Interviewer: The target is the tail terminator from Caudoviricetes: MAEIQDDTKIYPILSELSACLCNEVGERSCFCGIIVGNDIPLEYAGLECESQVGYVRLISAYPSVDFPEQDATASCVSLMAYSIAVGIVRVWDNTDEDGGPRAAEDVIELSRLMLADMAVIRRTIQCCFGDKFEDIEYIVGAYTPLSGVQGVAGGEQLVTIQERF

The starting minibinder is: SEEKEELIKRLQRLQYNVAKYEIDLGKTQAELAALEASGDTSIDASRMIMLLKVSILFYKRKIKKLKEKVEEVKEQIAALS

Structure prediction before any mutation:
């Protein structure tokens, strides 16, 4: 009987990156792990969990011989670029009890928490992961705050990783 | 009474905010639908899809809470009659 064959190329790398993140966010998170695509499991947090969600999110993968440029054609054995976001997001109701604006001090406290999240993400990528994978080619991209919408605040940082398919 | 008048003002604010957020929810749902239909696979689109999905969930939760508050204030007003 054939078993599902695990990916031996990018999955182990994503797992280590995820372990780096999740070791630091720890018990404060309602979910911390690998996701593929755009579905963040903040639904598990519910209203009783005012904590954060950490994730390593695979956004896309494409052939890239001249890393990180996308190739027009690729062979069966090709170098890949994997676009990955490392993120921490929090449940954030941007309104008060009656639907009005939040107090200024709440907004300032959110900013403090988001900057702390950014530091965790930086350490995850450049200290923990970077120390484990010195021989893997990767590009650290921009950190992007995720704000200005109802229900979520946080940020994510792009990492593009080269690996053979 | 002054107390009743204050509750009526709060009720009006609550009802205004419910209507506002129902409109915002509809706009958010339409934006997500348009973005998903576009086939845009860029990193920016990926982030926006993620944010819109979460925002829809929390708009729905907030609207429900505000509607419950509206009913509570209506009961408080009735109790002063």
């Amino acid at each position: 009987m054939a078993e599902i064959q695990d990916d031996t190329k990018i999955y182990p790398i994503l797992s280590e990156l995820s372990a780096c993140l999740c070791n630091e966010v720890g018990e404060r998170s309602c979910f911390c792990g690998i996701i593929v695509g755009n579905d963040i499991p903040l639904e598990y947090a519910g209203l009783e969990c005012e904590s954060q969600v950490g994730y390593v999110r695979l956004i896309s993968a494409y052939p890239s011989v001249d890393f990180p440029e996308q190739d027009a054609t690729a062979s069966c054995v090709s170098l890949m670029a994997y676009s990955i976001a490392v993120g921490i997001v929090r449940v954030w109701d941007n309104t008060d009890e009656d639907g009005g604006p939040r107090a200024a001090e709440d907004v300032i406290e959110l900013s403090r928490l988001m900057l702390a999240d950014m530091a965790v993400i930086r350490r995850t990528i450049q200290c923990c992961f970077g120390d484990k994978f010195e021989d893997i080619e990767y590009i650290v991209g921009a950190y992007t705050p995720l704000s200005g919408v109802q229900g979520v605040a946080g940020g994510e940082q792009l990492v593009t990783i080269q690996e053979r398919f | 009474s002054e107390e009743k008048e204050e509750l009526i003002k709060r009720l009006q604010r609550l009802q205004y905010n419910v209507a506002k957020y129902e409109i915002d929810l509809g706009k958010t749902q339409a934006e997500l639908a348009a973005l998903e239909a576009s086939g845009d696979t860029s990193i920016d689109a990926s982030r926006m899809i993620m944010l819109l999905k979460v925002s829809i969930l929390f708009y729905k939760r907030k609207i429900k809470k505000l509607k419950e508050k509206v009913e509570e204030v209506k009961e408080q007003i009735a109790a002063l009659s």

All structures here are modeled, and every effect on binding is predicted rather than measured.

What happens with the binder swaps I43K+E75A?

Designer: I43 rests against the target's I59 and L158, while E75 has no lasting partner. Predicted binding is about unchanged, so the start remains the working design. K43 only grazes the target's S83, L158 and T160, and A75 stays uninvolved, suggesting that some hydrophobic contact at 43 can be spared.

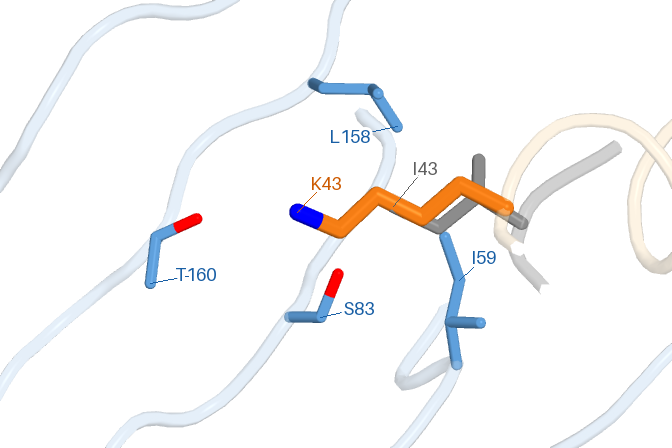
I43K beside target I59, S83, L158 and T160, with the old side chain gray, the new one orange and target residues blue. Here and below, any dashes link polar atoms that lie close in one sampled model; the text goes by what most predictions agree on, which may be fewer bonds.

Interviewer: What about Y59F?

Designer: The tyrosine lies against the target's Q150. Removing its hydroxyl is predicted to strengthen binding, and this mutant becomes the working design. F59 still meets Q150, and the binder's M50 and S55 gain contacts with target Y55 and V149, though a few others lapse. The ring alone seems to be what this site needs.

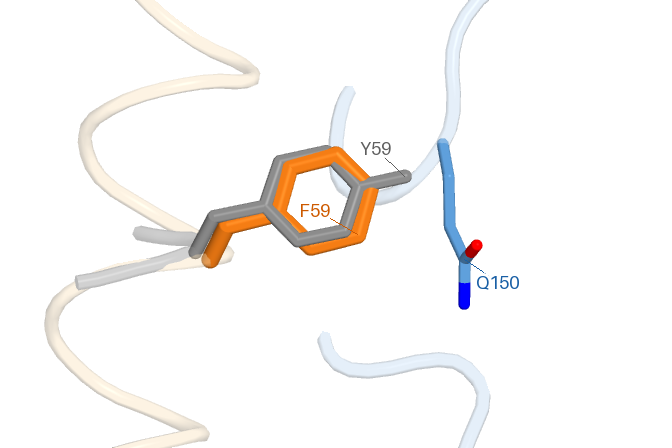
Y59F beside target Q150.

Interviewer: How does R47K+L52K fare?

Designer: R47 lies along the target's T144 and L146 and forms a salt bridge with its E156; L52 just brushes target V149. The pair comes out far behind in the prediction and is dropped. K47 keeps the charge but loses the bridge, and K52 finds no steady partner. Lysine may lack arginine's reach and broad charged tip, although either swap could be responsible.

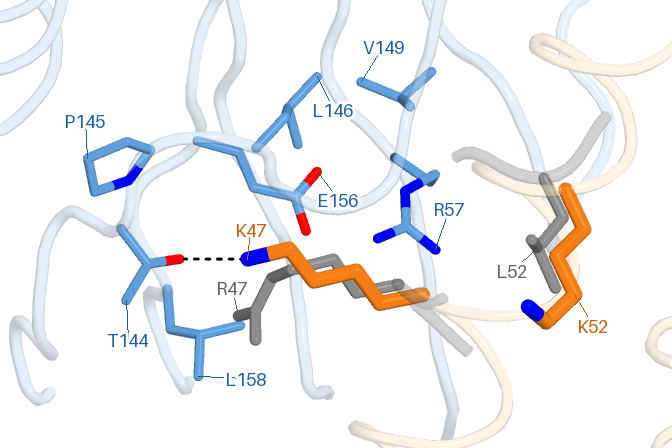
R47K+L52K with target R57, T144, L146, V149 and E156.

Interviewer: And N17D, on the first helix?

Designer: N17 hydrogen-bonds to the backbone of target D98 and touches G99 beside it. The prediction is roughly level, so the working design keeps asparagine. Aspartate cannot donate that bond and loses steady contact, while the binder's R10 loses its bridges to target E97 and D98. The contacts don't explain why this costs so little.

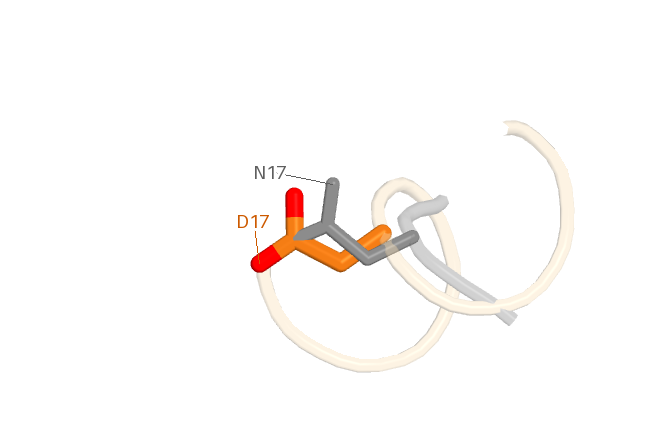
N17D, with the old binder laid onto the new pose and no target residue near enough to draw.

Interviewer: What does K62H do?

Designer: K62 engages a target loop, forming a salt bridge with D93 and hydrogen bonds with T95 and the D96 backbone. Histidine is computed to be unfavorable, so lysine stays. H62 only skims D93 and T95. Shorter and mostly uncharged, it probably cannot supply the positive charge that suits this acidic loop.

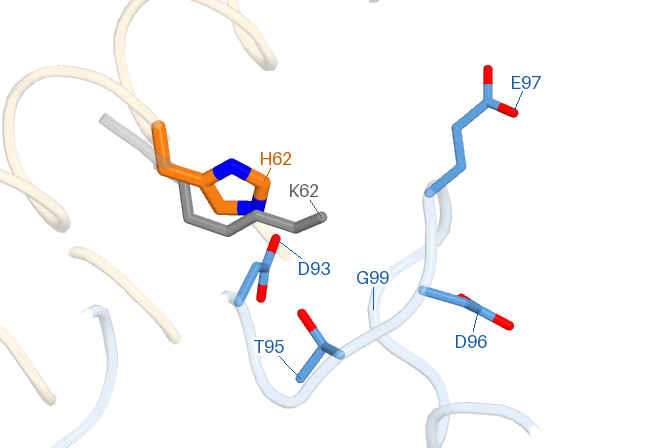
K62H with target D93, T95, D96, E97 and G99.

Interviewer: What about R47T?

Designer: This replaces the arginine spanning target T144, L146 and E156. It is predicted to weaken binding and is set aside. T47 hydrogen-bonds to the target's R57 and E156, but the salt bridge goes, as does the bond from binder S46 to target N38. A short polar group apparently cannot replace a long charged one lying across these strands.

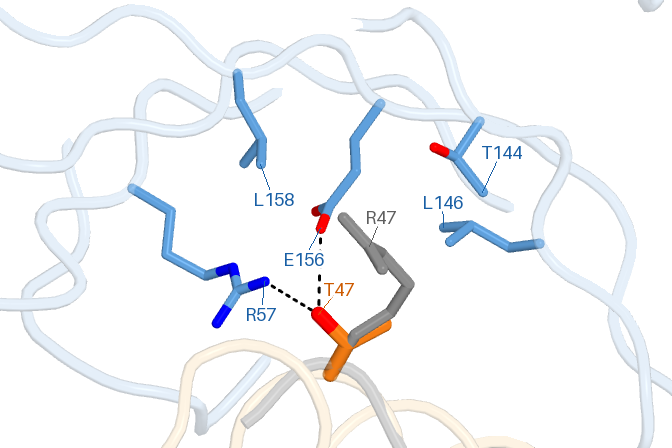
R47T with target R57, T144, L146, E156 and L158.

Interviewer: How about I43M+S46Q?

Designer: I43 contacts target I59 and L158, and S46 hydrogen-bonds to target N38 and R57. The mutant is computed to be strongly unfavorable, and neither swap is kept. M43 holds the same partners, whereas Q46 loses both bonds. That suggests glutamine is too long here, though the pair doesn't isolate it.

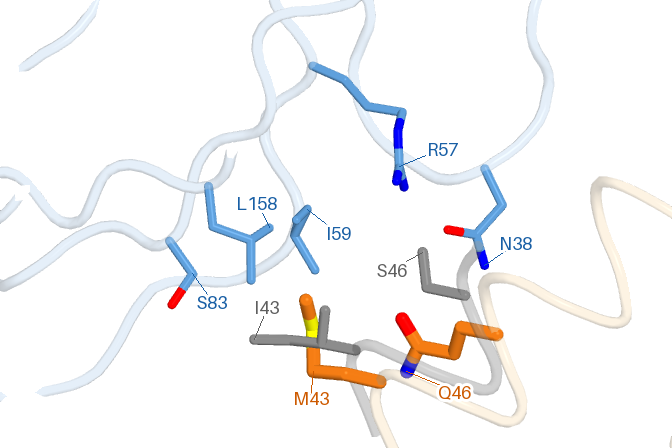
I43M+S46Q with target N38, R57, I59, S83 and L158.

Interviewer: What happens with Y21H?

Designer: Y21, on the first helix, leans on target G99 and hydrogen-bonds to its backbone. The mutant comes out about even in the prediction, leaving the working design as it is. H21 gives up G99 and merely brushes target T95. As with N17D, a first-helix bond to this loop appears dispensable.

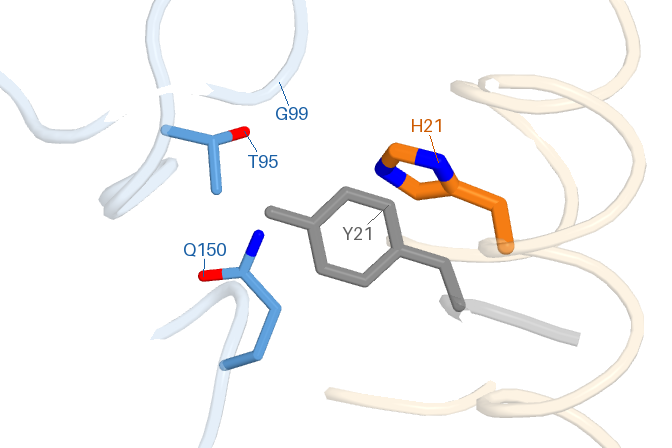
Y21H with target T95, G99 and Q150.

Interviewer: And S46P?

Designer: The serine's partners are again target N38 and R57. Proline is predicted to weaken binding greatly, so serine stays. P46 touches N38 but makes neither hydrogen bond, and the binder's I43 and I49 lose contact with target L158 and N38, respectively. The missing hydroxyl probably matters, and proline may also distort the second helix.

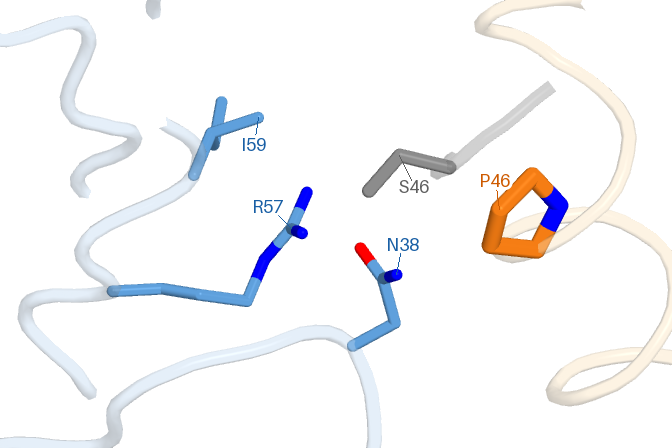
S46P with target N38, R57 and I59.

Interviewer: What does R13N do?

Designer: In the working design, R13 reaches from the first helix to form a salt bridge with target D98. The mutant comes out ahead in the prediction, so R13N joins Y59F. N13 hardly reaches D98, but elsewhere binder R61 gains a bridge to target E48, and binder L57 meets target E43. A small shift in the binder's seating might be responsible; the local contacts don't explain the gain.

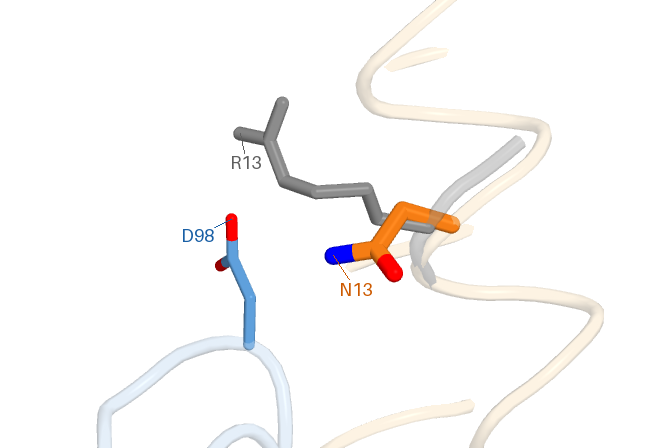
R13N beside target D98.

Interviewer: How does L57F fare?

Designer: L57 sits against the target's L42, E43 and V91. Phenylalanine is computed to be unfavorable and isn't adopted. It keeps L42 and V91 but loses E43, while binder V54 loses V91 and binder R61 loses its bond to the L42 backbone. The bulkier ring may be displacing its neighbors.

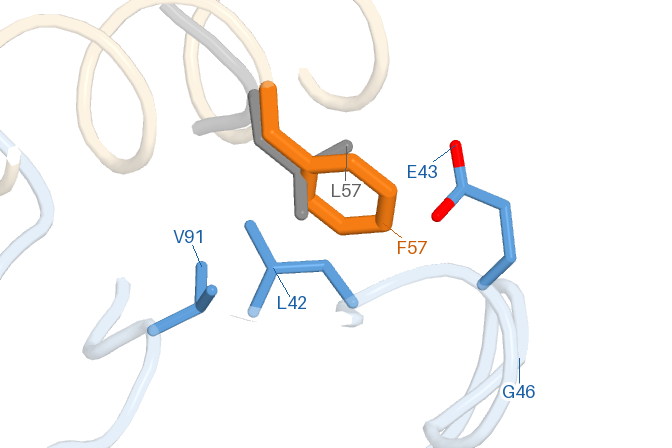
L57F with target L42, E43, G46 and V91.

Interviewer: What about I43L+V54L?

Designer: I43 touches target I59 and L158, and V54 sits in a hydrophobic patch formed by target L42, V91 and V152. This mutant falls far behind in the prediction and is dropped. L43 keeps its partners, L54 trades V91 for target V89, and binder M50 loses target R57 and L146. Leucine's shape may fit poorly at 54, but the two swaps cannot be separated.

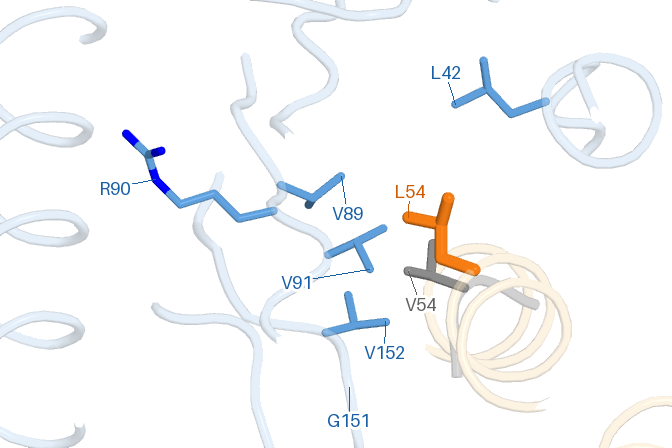
V54L with target L42, V89, V91 and V152.

Interviewer: And S46T?

Designer: Threonine adds a methyl group to the serine that bonds with target N38 and R57. The swap is predicted to weaken binding sharply, so it isn't kept. Despite retaining a hydroxyl, T46 makes neither bond and only grazes those residues and target I59. The site seems to need a hydroxyl placed precisely, with little room for a branch.

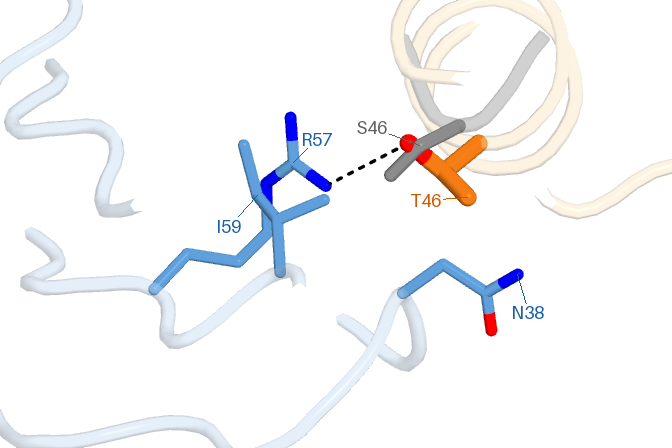
S46T with target N38, R57 and I59.

Interviewer: What happens with S46N+R61E?

Designer: S46 bonds to target N38 and R57. R61 forms a salt bridge with target E48 and hydrogen-bonds to the target backbone at L42 and C49. Together the swaps are computed to be highly unfavorable, and both are dropped. N46 keeps only the R57 bond, and E61 just brushes target A45. Glutamate cannot donate those backbone bonds and may be repelled by E48, so both swaps plausibly contribute.

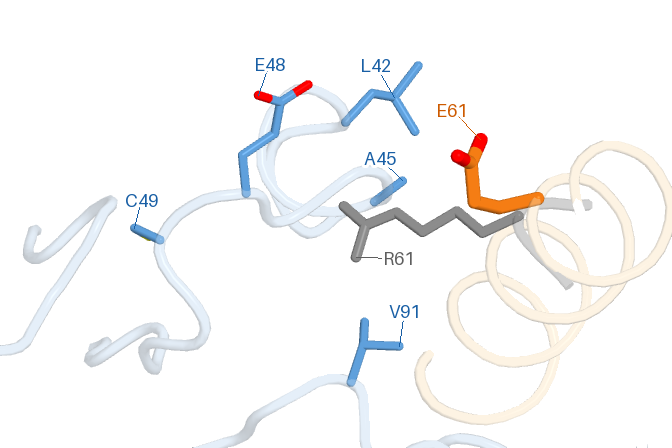
R61E with target L42, A45, E48, C49 and V91.

Interviewer: How about I43R+L51V?

Designer: I43 meets target I59 and L158, while L51 covers target L146 and V149. The prediction puts this mutant far behind, and the working design stands. R43 keeps L158 and exchanges I59 for a hydrogen bond to target S83. V51 keeps both partners, but binder R47 loses its bridge to target E156. A second arginine one turn away might disturb R47, though this pair alone can't show that.

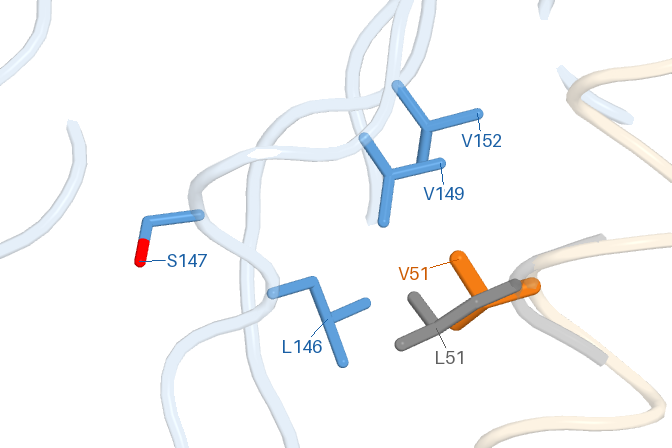
L51V with target L146, S147, V149 and V152.

Interviewer: And L51V+V54I?

Designer: L51 contacts target L146 and V149, and V54 contacts target L42, V91 and V152. The combination is predicted to strengthen binding, and both swaps enter the working design. All those contacts persist, with V51 adding V152 and I54 adding target I40 and V89. The two branched side chains probably fill the hydrophobic patch more fully, though neither earns sole credit. L51V is evidently acceptable in this setting, which casts suspicion on I43R in the previous mutant.

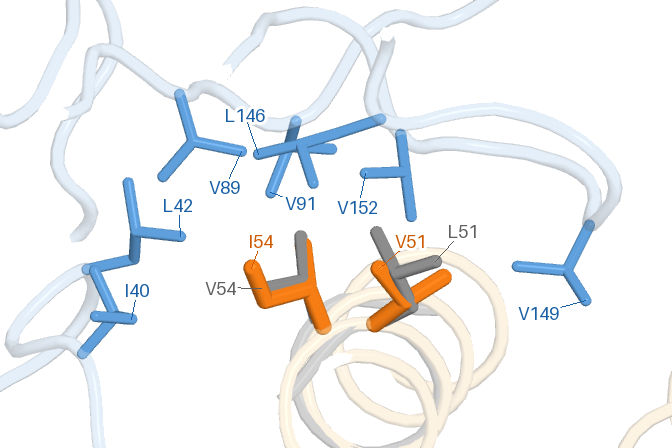
L51V+V54I with target I40, L42, V89, V91, L146, V149 and V152.

Interviewer: What does S55G+R61H do?

Designer: S55 touches target V149 and hydrogen-bonds to the neighboring Q150 backbone. R61 lies against target E48 and bonds to the target backbone at L42 and C49. The pair is computed to be very unfavorable and is set aside. All those hydrogen bonds vanish, leaving G55 with faint contacts and H61 against target L47. Histidine probably lacks the reach, and glycine may also loosen the helix, but their shares are unknown.

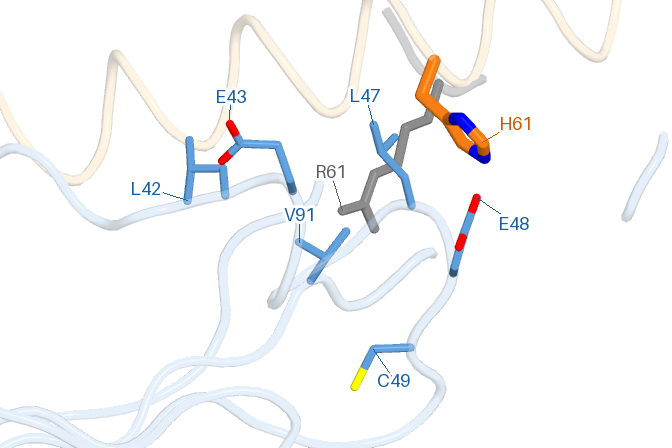
R61H with target L42, E43, L47, E48, C49 and V91.

Interviewer: What about R47D?

Designer: This reverses the charge of the arginine that lies over target T144 and L146 and pairs with target E156. It comes out behind in the prediction, so arginine stays. D47 gains a salt bridge with target R57 but sits near the negatively charged E156. That repulsion and the lost contact along the strands likely outweigh the new bridge.

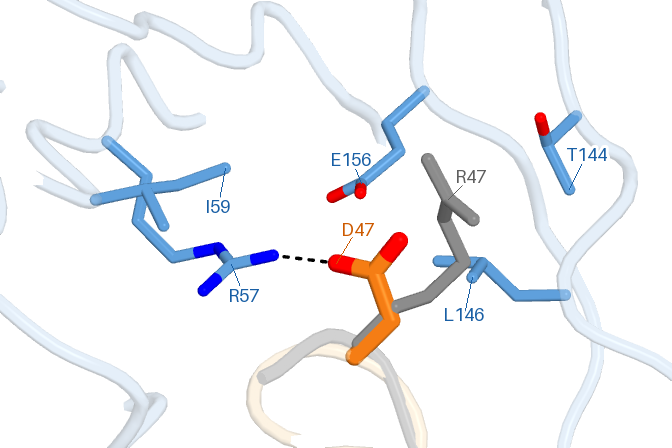
R47D with target R57, I59, T144, L146 and E156.

Interviewer: Which design is best overall?

Designer: The one carrying R13N+L51V+V54I+Y59F, which comes out far ahead of the start in the prediction and has a confidently modeled interface. Its sequence is: SEEKEELIKRLQNLQYNVAKYEIDLGKTQAELAALEASGDTSIDASRMIMVLKISILFFKRKIKKLKEKVEEVKEQIAALS

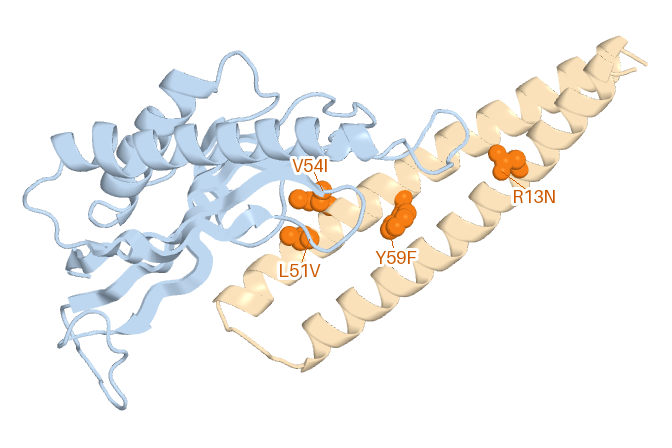
The whole final complex, with the target pale blue, the binder pale orange and side chains that differ from the start as orange spheres.

Interviewer: What does this target want from a binder?

Designer: The predictions favor an interface carried mainly by the second helix, with a hydrophobic center of the right shape. Valine at 51 and isoleucine at 54, together with M50, L57 and F58, cover the target surface around I40, L42, V91, L146 and V152. Phenylalanine is preferred to tyrosine at 59. More bulk is no general remedy: phenylalanine at 57 is disfavored, as is the pair of leucines at 43 and 54.

Around that center, the predictions favor specific polar side chains: serine at 46 for target N38 and R57, arginine at 47 for target E156, and lysine at 62 for the target's acidic loop around D93. Position 46 looks especially strict, since even threonine carries a large predicted penalty. S55 and R61, which bond to the target backbone, also look worth keeping, though that evidence comes from paired swaps.

The first helix appears more forgiving, tolerating the swaps at 17 and 21 and preferring asparagine to arginine at 13. On the second helix, the predictions argue against enlarging S46, shortening R47 or K62, or placing a negative charge beside the target's E156.